The target is a GK1464-like domain-containing protein from Pontibacillus.

Target sequence: MEYISVETILNDFKESLSVLIKQYNLAEASIYEEEGEGDTYYIGYTVLKGGKTYHIHMPFEKNDEDHLALGKPEWTIQAEEGEYKGYESLDQVFEKINEMNE

Starting antibody Fv, with each chain numbered sequentially: VH: QVQLVQSGAEVRKPGASTKVSCKASGYTSDAYSLHWVRQAPGQGLEWMGIIRPINDEATYAQKLQGRVTMTRDTSTSTVYMELSSLRSEDTAVYYCARNMFFNLPKNDVFDYWGQGTLVTVSS VL: QSVLTQPSSVSGTPGQRVTISCSGSSSNIGSNLVNWYQQLPGTAPKLLIYGDDLRPSGVPDRFSGSKSGTSASLAISGLQSEDEADYYCAAVDDSDDTVVFGGGTKLTVL

A model of the two together, with the target as the first chain:
């Protein structure tokens, strides 16, 4: 596994916020982080679209030095209605979010 | 500081192959996608493909499919672009360029470029 | 033939404002953000504008980008002799998940 510092990954997510908002026509976006079970760590975005808040995130594996192993992206959507898992790209994530706002 | 340093100019005959290297430094290169873009003399920019981090998955321009291969050597922070069955129209300067965002794969912004490698295909 | 259409050349005098157009389709500019690159003679391209209108650090605010529908525009105000270069627009094309460029515009400063 290839490990990258949490700080590097968070900075890239932060630097991408303006582009994310433009690409997906969001009202707001901010960074989402959550420590998971064991060595799992979740990073992504909290987004506001259609008056609703969504937490979208992907899992990383954290080592003893707080570095994260990158893997194939697999996004989860936490919505008011429930969780939706298994999205392979942000395009798929926002396609689902747009359906929920119809 | 971010740098992409490419291998030197090459002269090849039609039907041969060329393999251009791009060595990254000054950032966590294994986390970022790298693109290849070429420019024939007096012409515009032509996107060739992208190699992604981690699994080294690559996507190529359809025009070049079957002739181009991109690979990564993480131990040396170096990406290679190999173009086979060369033709005179493959004469170009070949650039590597970094994708600005590693987490947004459909936002392919080229924020740092290599210096370019001239590949000349002549008989 | 480039996928995105740009004028082959534009010209202006120092201090003027010039614009460079970039025309695409619903699968590229209409669906995705536009980036602009400046290529000075004999050098590699340099990122000038990304995300339709965002400037990377070090790019002066006299460079600006905009987009409407399937067309984008780069504006250069307060034109200077060092702005003489080739300019390229680019976007992702959703039809095949590739990057497409405009044909390039040579800016001449008279």
């Amino acid at each position: 596994m290839e490990y990258i510092s949490v700080e590097t990954i968070l900075n890239d997510f932060k630097e991408s916020l303006s582009v994310l908002i433009k690409q997906y026509n969001l009202a707001e976006a901010s960074i989402y982080e959550e420590e998971g079970e064991g060595d799992t760590y979740y990073i992504g975005y909290t987004v506001l679209k259609g008056g609703k808040t969504y937490h979208i995130h992907m899992p990383f594996e954290k080592n003893d030095e707080d570095h994260l192993a990158l893997g194939k992206p697999e996004w989860t959507i936490q919505a008011e209605e429930g969780e939706y898992k298994g999205y392979e790209s942000l395009d798929q994530v926002f396609e689902k979010i747009n359906e929920m706002n119809e | 500081q971010v740098q992409l340093v490419q291998s030197g100019a090459e002269v090849r005959k039609p039907g041969a192959s060329t393999k251009v290297s791009c060595k990254a430094s000054g950032y966590t290169s294994d986390a970022y996608s790298l693109h290849w873009v070429r420019q024939a003399p007096g012409q515009g920019l032509e996107w060739m493909g992208i190699i992604r981090p981690i699994n080294d998955e690559a996507t190529y321009a359809q025009k070049l499919q079957g002739r181009v291969t991109m690979t990564r050597d993480t131990s040396t922070s170096t990406v290679y672009m190999e173009l086979s069955s060369l033709r005179s129209e493959d004469t170009a300067v070949y650039y590597c360029a970094r994708n600005m965002f590693f987490n947004l794969p459909k936002n392919d912004v080229f924020d740092y470029w290599g210096q370019g490698t001239l590949v000349t295909v002549s008989s | 033939q480039s996928v995105l259409t740009q004028p082959s050349s534009v010209s202006g005098t120092p201090g003027q404002r010039v614009t460079i157009s970039c025309s695409g389709s619903s699968s590229n500019i209409g669906s995705n953000l536009v980036n602009w690159y400046q290529q000075l003679p004999g050098t590699a391209p340099k990122l000038l504008i990304y995300g339709d209108d965002l400037r990377p650090s070090g790019v002066p605010d006299r460079f600006s980008g905009s987009k409407s529908g399937t067309s984008a525009s780069l504006a250069i105000s307060g034109l200077q002799s060092e702005d003489e270069a080739d300019y390229y627009c680019a976007a992702v094309d959703d039809s095949d998940d590739t990057v497409v460029f405009g044909g390039g515009t040579k800016l001449t400063v008279l």

The structures and binding effects described here, however plausible, were computed rather than measured.

The first variant combined heavy-chain N103→M with light-chain L33→S. The asparagine had hydrogen-bonded to target D12 and Y45 and rested against F13, while the leucine lay across target V19, K22 and Q23. The predicted outcome was a loss of binding, so the starting design remained the parent sequence. The methionine traded the asparagine's contacts for one with target M58, and the small serine found no steady partner. Either the missing hydrogen bonds or the reduced packing could have been responsible.

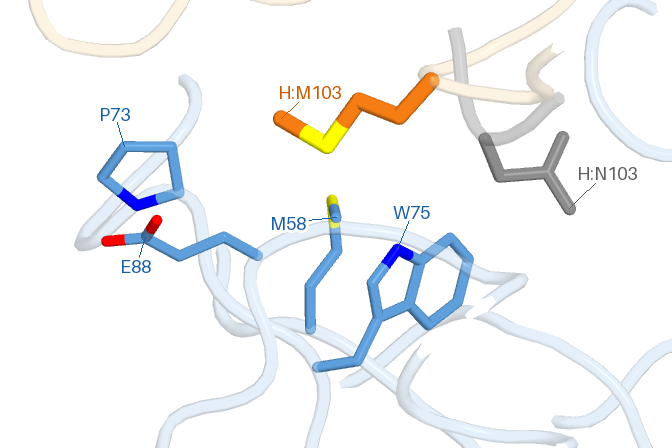
Heavy-chain N103→M near target M58, P73 and W75, with the old binder overlaid on the new pose, the old side chain gray, the new one orange and target residues blue. These views use one predicted model apiece and draw its polar contacts as dashes; only those that persist from model to model count as bonds in the text.

Light-chain L54→D replaced a CDR-L2 leucine that sat against target S18 and K22. Against the parent sequence, this variant won on predicted affinity. The aspartate formed a hydrogen bond with S18 and a salt bridge with K22. A carboxylate probably suited that hydroxyl and positive charge better than a hydrocarbon had, and the substitution was carried forward.

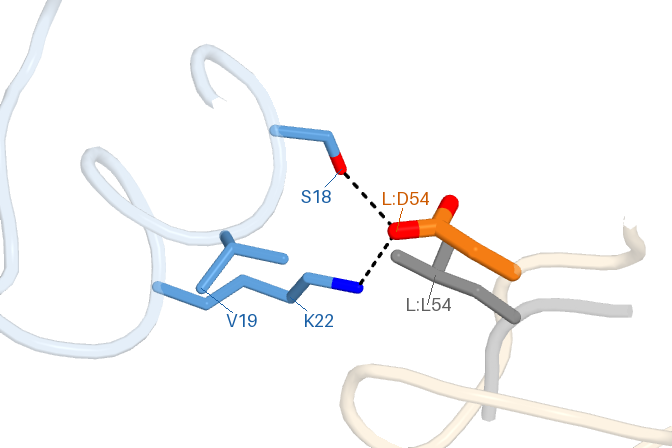
Light-chain L54→D beside target S18, V19 and K22.

The binder was next altered by heavy-chain K106→N, at a CDR-H3 lysine that formed a salt bridge with target D91. Its modelled grip stayed about as it was. The asparagine hydrogen-bonded to the same aspartate, which may have made up for the lost charge pair. The parent sequence kept its lysine.

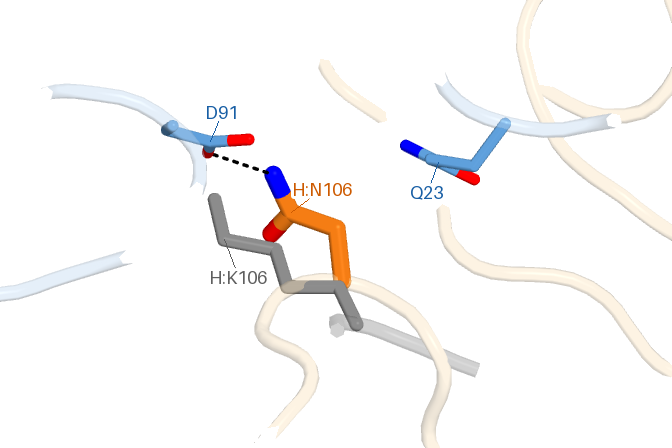
Heavy-chain K106→N with target Q23 and D91.

Light-chain L33→Q put a polar amide where leucine had touched target V19 and K22. With it in place, the binder was predicted to underperform the parent sequence. Glutamine still reached K22 but lost V19, and new heavy-chain contacts elsewhere did not compensate. Covering that valine with a nonpolar surface seemed to be part of this position's job.

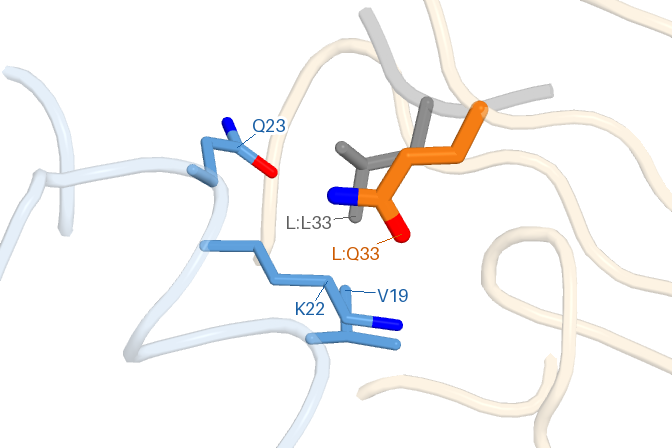
Light-chain L33→Q near target V19, K22 and Q23.

Heavy-chain P105→M came together with light-chain G51→D. The proline had leaned on target Y24, and the glycine had made a backbone hydrogen bond to target K22. In the presence of both substitutions, computed binding appeared greatly diminished. No reliable pose emerged, so contacts could not explain the result. Proline restricts a backbone and glycine permits unusual turns, so replacing either might have distorted a loop.

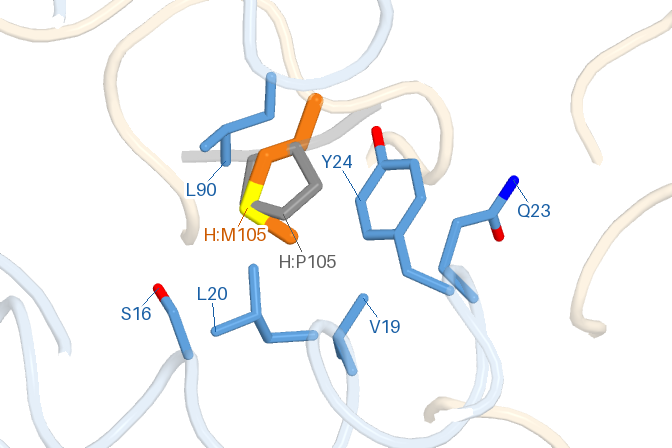
Heavy-chain P105→M with target L20, Q23, Y24 and L90.

Light-chain D54→H exchanged the aspartate that bonded to target S18 and K22 for a larger, mostly neutral ring. The result was a predicted loss of binding. Histidine preserved a hydrogen bond to S18 but gave up the salt bridge to K22. Since leucine had also fared worse than aspartate, negative charge was the likely advantage here, and the aspartate stayed.

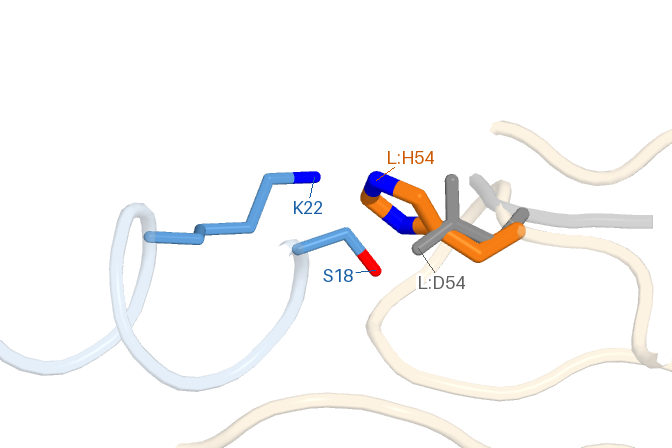
Light-chain D54→H beside target S18 and K22.

The next variant paired heavy-chain Y27→D and K106→R. The CDR-H1 tyrosine had no stable contact with the target, while the lysine was paired with target D91. This variant beat the parent sequence on predicted affinity, and both substitutions were kept. Arginine maintained the salt bridge, aspartate just grazed target T8, and neighboring heavy-chain T28 settled against target I4 and T8. A better-seated CDR-H1 was one possible explanation, though this comparison alone could not divide the credit.

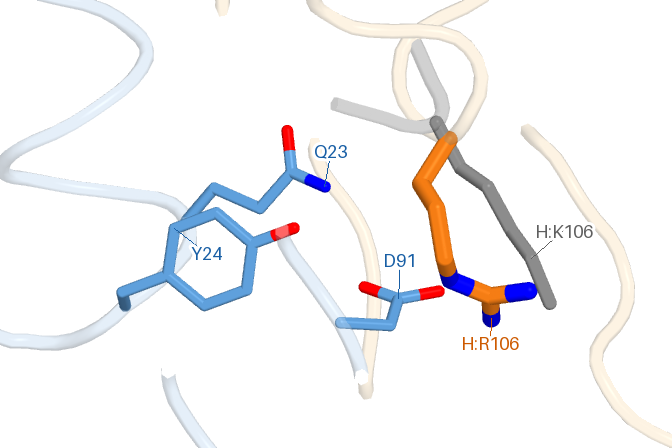
Heavy-chain K106→R near target Q23, Y24 and D91.

Heavy-chain F102→G stripped the ring from a residue that packed against target I9 and D12 and made a backbone hydrogen bond to D12. The binder's modelled grip loosened. Glycine only brushed D12, and heavy-chain A31 lost touch with target I4. Less buried surface, the missing hydrogen bond and a floppier loop may all have contributed.

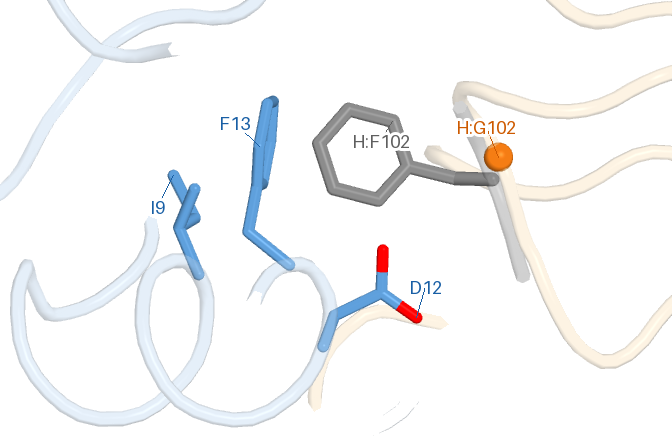
Heavy-chain F102→G with target I9, D12 and F13.

Heavy-chain R106→K restored the original lysine where arginine had been bridging to target D91. With lysine back, the binder appeared to match the parent sequence in predicted affinity, and arginine was retained. The lysine touched D91 without forming a salt bridge in this model. Because the reversal mattered so little, the earlier paired gain most likely came from heavy-chain Y27→D.

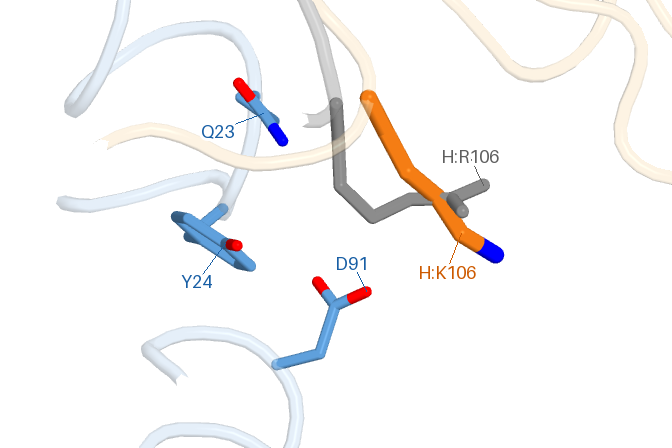
Heavy-chain R106→K near target Q23, Y24 and D91.

Heavy-chain I54→Y and F102→A were tried together. The CDR-H2 isoleucine had rested on target L70 and G71, and the phenylalanine on target I9 and D12. In their presence, computed binding appeared essentially unaffected, and neither substitution was adopted. Tyrosine kept the isoleucine's contacts and added target K72, while alanine lost the ring's packing but held the backbone hydrogen bond to D12. Alanine may have supported the loop better than glycine had, or the tyrosine may have offset a loss.

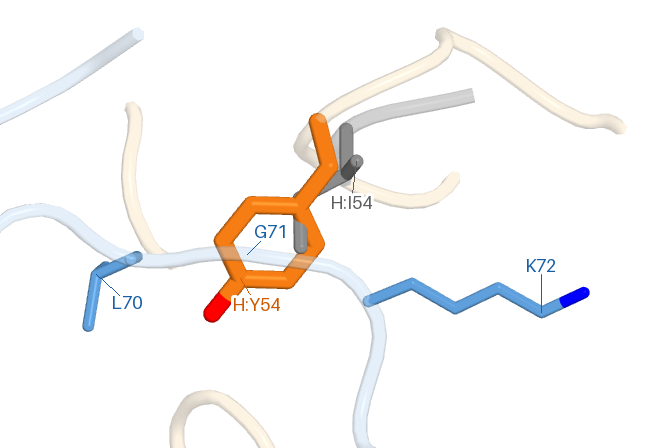
Heavy-chain I54→Y beside target L70, G71 and K72.

Heavy-chain F102→R replaced the same ring by target I9 and D12, this time alongside heavy-chain N107→D, at a residue touching target V19. The predicted outcome was no real change in binding, leaving the parent sequence in place. Arginine formed a salt bridge with D12, while the aspartate had no lasting contact. Elsewhere, the binder gained contacts with target Q23 and shed some from CDR-H1, so gains and losses may have cancelled.

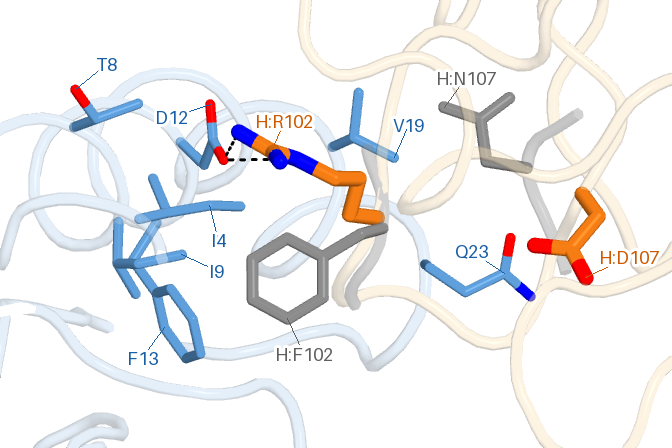
Heavy-chain F102→R and N107→D with target I9, D12, F13, V19 and Q23.

Another variant joined heavy-chain L104→N to light-chain L33→F. Both leucines had touched target V19, with the heavy-chain one also meeting target S16 and the light-chain one target K22. Against the parent sequence, the pair lost on predicted affinity. Phenylalanine covered target V19, K22 and Q23, whereas asparagine left S16 and V19 to hydrogen-bond with Q23. The loss of nonpolar packing from the heavy chain was a plausible cause, although the two effects were not separated here.

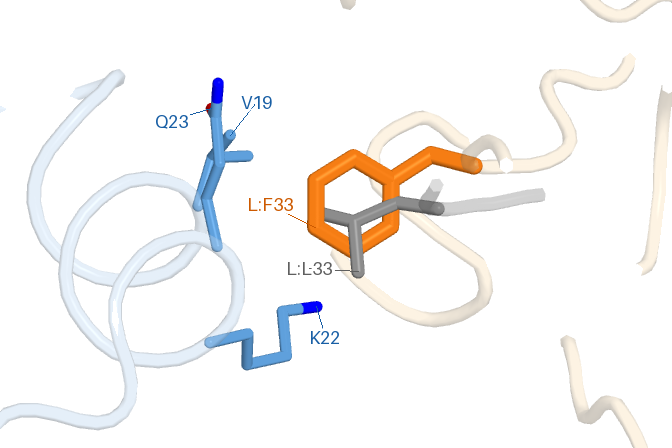
Light-chain L33→F near target V19, K22 and Q23.

The binder was then altered by heavy-chain F101→L and light-chain Y50→D. The phenylalanine had lain along target E15, S16 and V19, and the framework tyrosine also pressed on V19. The modelled grip was sharply loosened. The pose shifted, leaving the leucine against target I9 and F13 and the aspartate scarcely reaching V19. Removing two aromatic rings around that valine probably took away support for the original orientation.

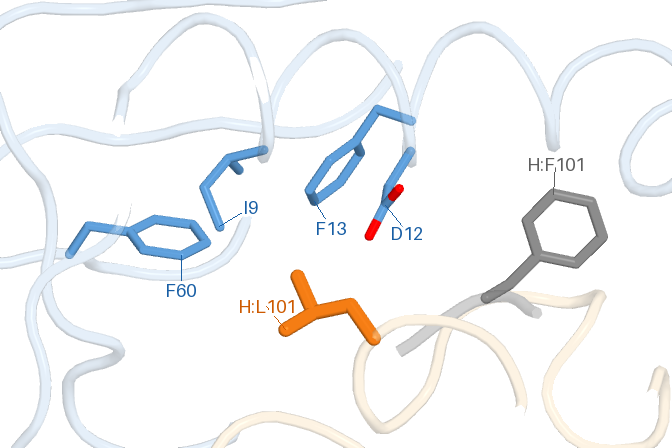
Heavy-chain F101→L near target I9, D12, F13 and F60, with the old binder overlaid on the new pose.

Heavy-chain F101→K changed only the ring lying along target E15, S16 and V19. With lysine there, the binder was predicted to fall short of the parent sequence. The lysine still touched E15 and S16 and even formed a salt bridge with E15, but it no longer met V19. The new charge pair apparently could not replace the ring's broad nonpolar contact.

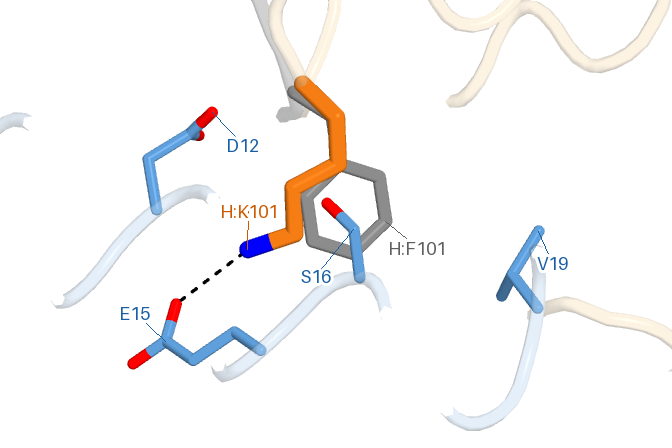
Heavy-chain F101→K with target D12, E15, S16 and V19.

Heavy-chain N103→G removed a side chain that touched target F13 and W75 and hydrogen-bonded to Y45. With glycine present, computed binding appeared little affected. Glycine made no steady contact, so the asparagine seemed to contribute less than its contacts implied, although a new hydrogen bond from light-chain N32 to target Q23 may have helped compensate. The parent sequence was unchanged.

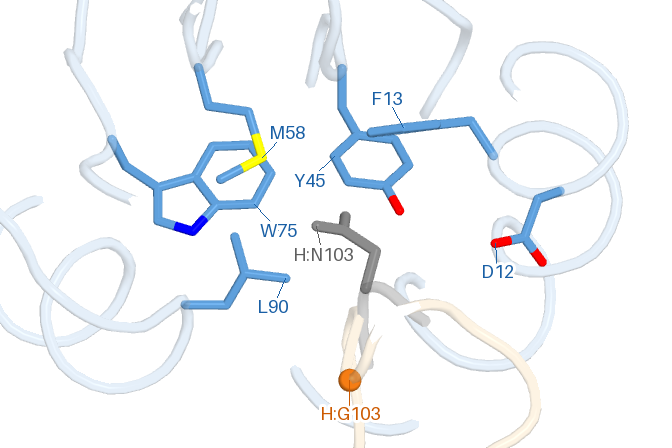
Heavy-chain N103→G near target F13, Y45 and W75.

Light-chain L33→F was then tried alone, replacing the leucine on target V19 and K22. The outcome was a predicted gain in binding, and this variant became the parent sequence. The larger ring kept both contacts and extended to target Q23, probably covering the helix more fully. Across the interface, heavy-chain D27 gained hydrogen bonds to target S5 as heavy-chain T28 and A31 lost contacts. The result also pointed to heavy-chain L104→N as the liability in the earlier pairing.

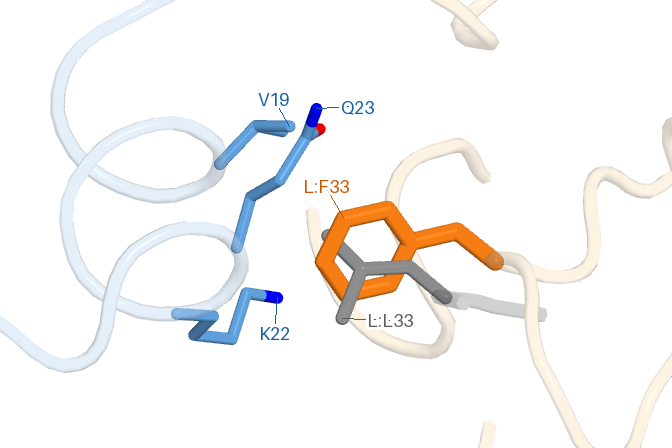
Light-chain L33→F beside target V19, K22 and Q23.

Heavy-chain N103→D placed a charge where asparagine had contacted target F13 and Y45. This variant roughly tied with the parent sequence on predicted affinity and was not kept. The aspartate instead touched target P73 and hydrogen-bonded to W75. As with glycine, the interface seemed not to depend on any particular contact from this position.

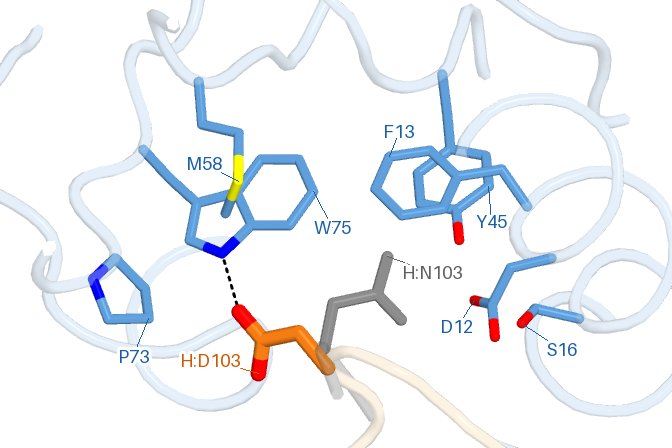
Heavy-chain N103→D with target F13, Y45, P73 and W75.

Heavy-chain D27→N neutralized an aspartate that hydrogen-bonded to target T8 and to both the backbone and side chain of target S5. The binder's predicted grip was thereby loosened, and the aspartate stayed. Asparagine still rested against T8 but made none of those bonds. The two residues are nearly the same size, so the site probably favored the carboxylate's charge and its ability to accept hydrogen bonds on both oxygens.

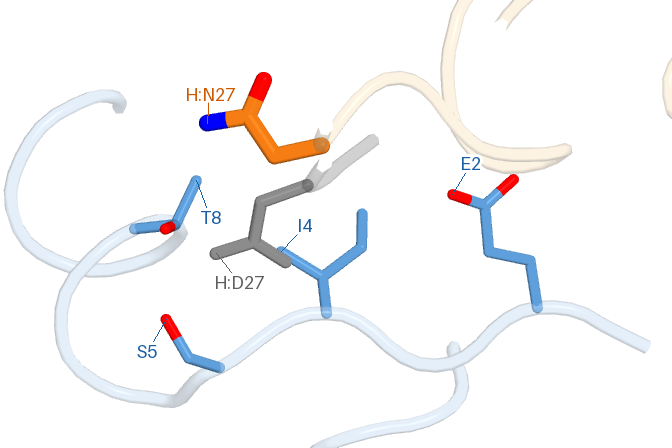
Heavy-chain D27→N near target E2, I4, S5 and T8.

The best design overall carried heavy-chain Y27→D and K106→R with light-chain L33→F and L54→D, and it was predicted to bind far better than the starting antibody.

Final sequence: VH: QVQLVQSGAEVRKPGASTKVSCKASGDTSDAYSLHWVRQAPGQGLEWMGIIRPINDEATYAQKLQGRVTMTRDTSTSTVYMELSSLRSEDTAVYYCARNMFFNLPRNDVFDYWGQGTLVTVSS VL: QSVLTQPSSVSGTPGQRVTISCSGSSSNIGSNFVNWYQQLPGTAPKLLIYGDDDRPSGVPDRFSGSKSGTSASLAISGLQSEDEADYYCAAVDDSDDTVVFGGGTKLTVL

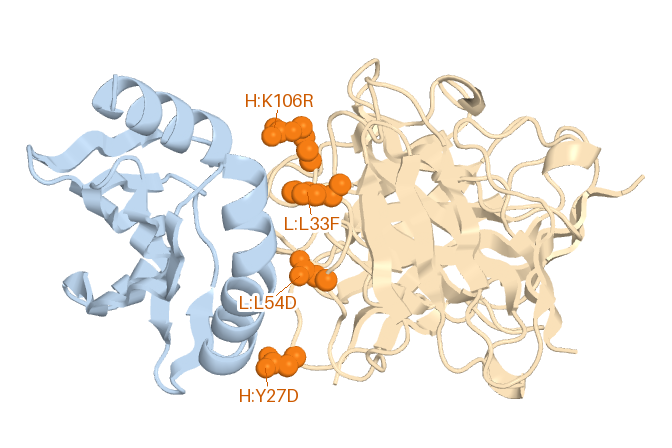
The final complex, with the target pale blue, the binder pale orange and the side chains that differ from the start shown as orange spheres.

Against this target, the predictions favor nonpolar cover around V19, with acidic side chains at specific polar sites. The cover came from phenylalanine at light-chain 33 and leucine at heavy-chain 104, with phenylalanine at heavy-chain 101 lying along the same helix. Light-chain Y50 also touched the valine, though it was never changed alone. Aspartate was preferred at light-chain 54, facing target S18 and K22, and at heavy-chain 27, facing target S5 and T8.

Other positions allowed more freedom. Heavy-chain 106 met target D91 about equally well as lysine, arginine or asparagine, and heavy-chain 103 tolerated glycine and aspartate. Heavy-chain 102 seemed to need a firm contact with target D12, with phenylalanine the best-supported choice because alanine and arginine held level only alongside other substitutions.

The predictions argue against small or polar replacements around target V19, neutral replacements for the two favored aspartates, and glycine at heavy-chain 102. They also favor leaving heavy-chain P105 and light-chain G51 alone, although that warning rests on a single paired variant with no dependable structure.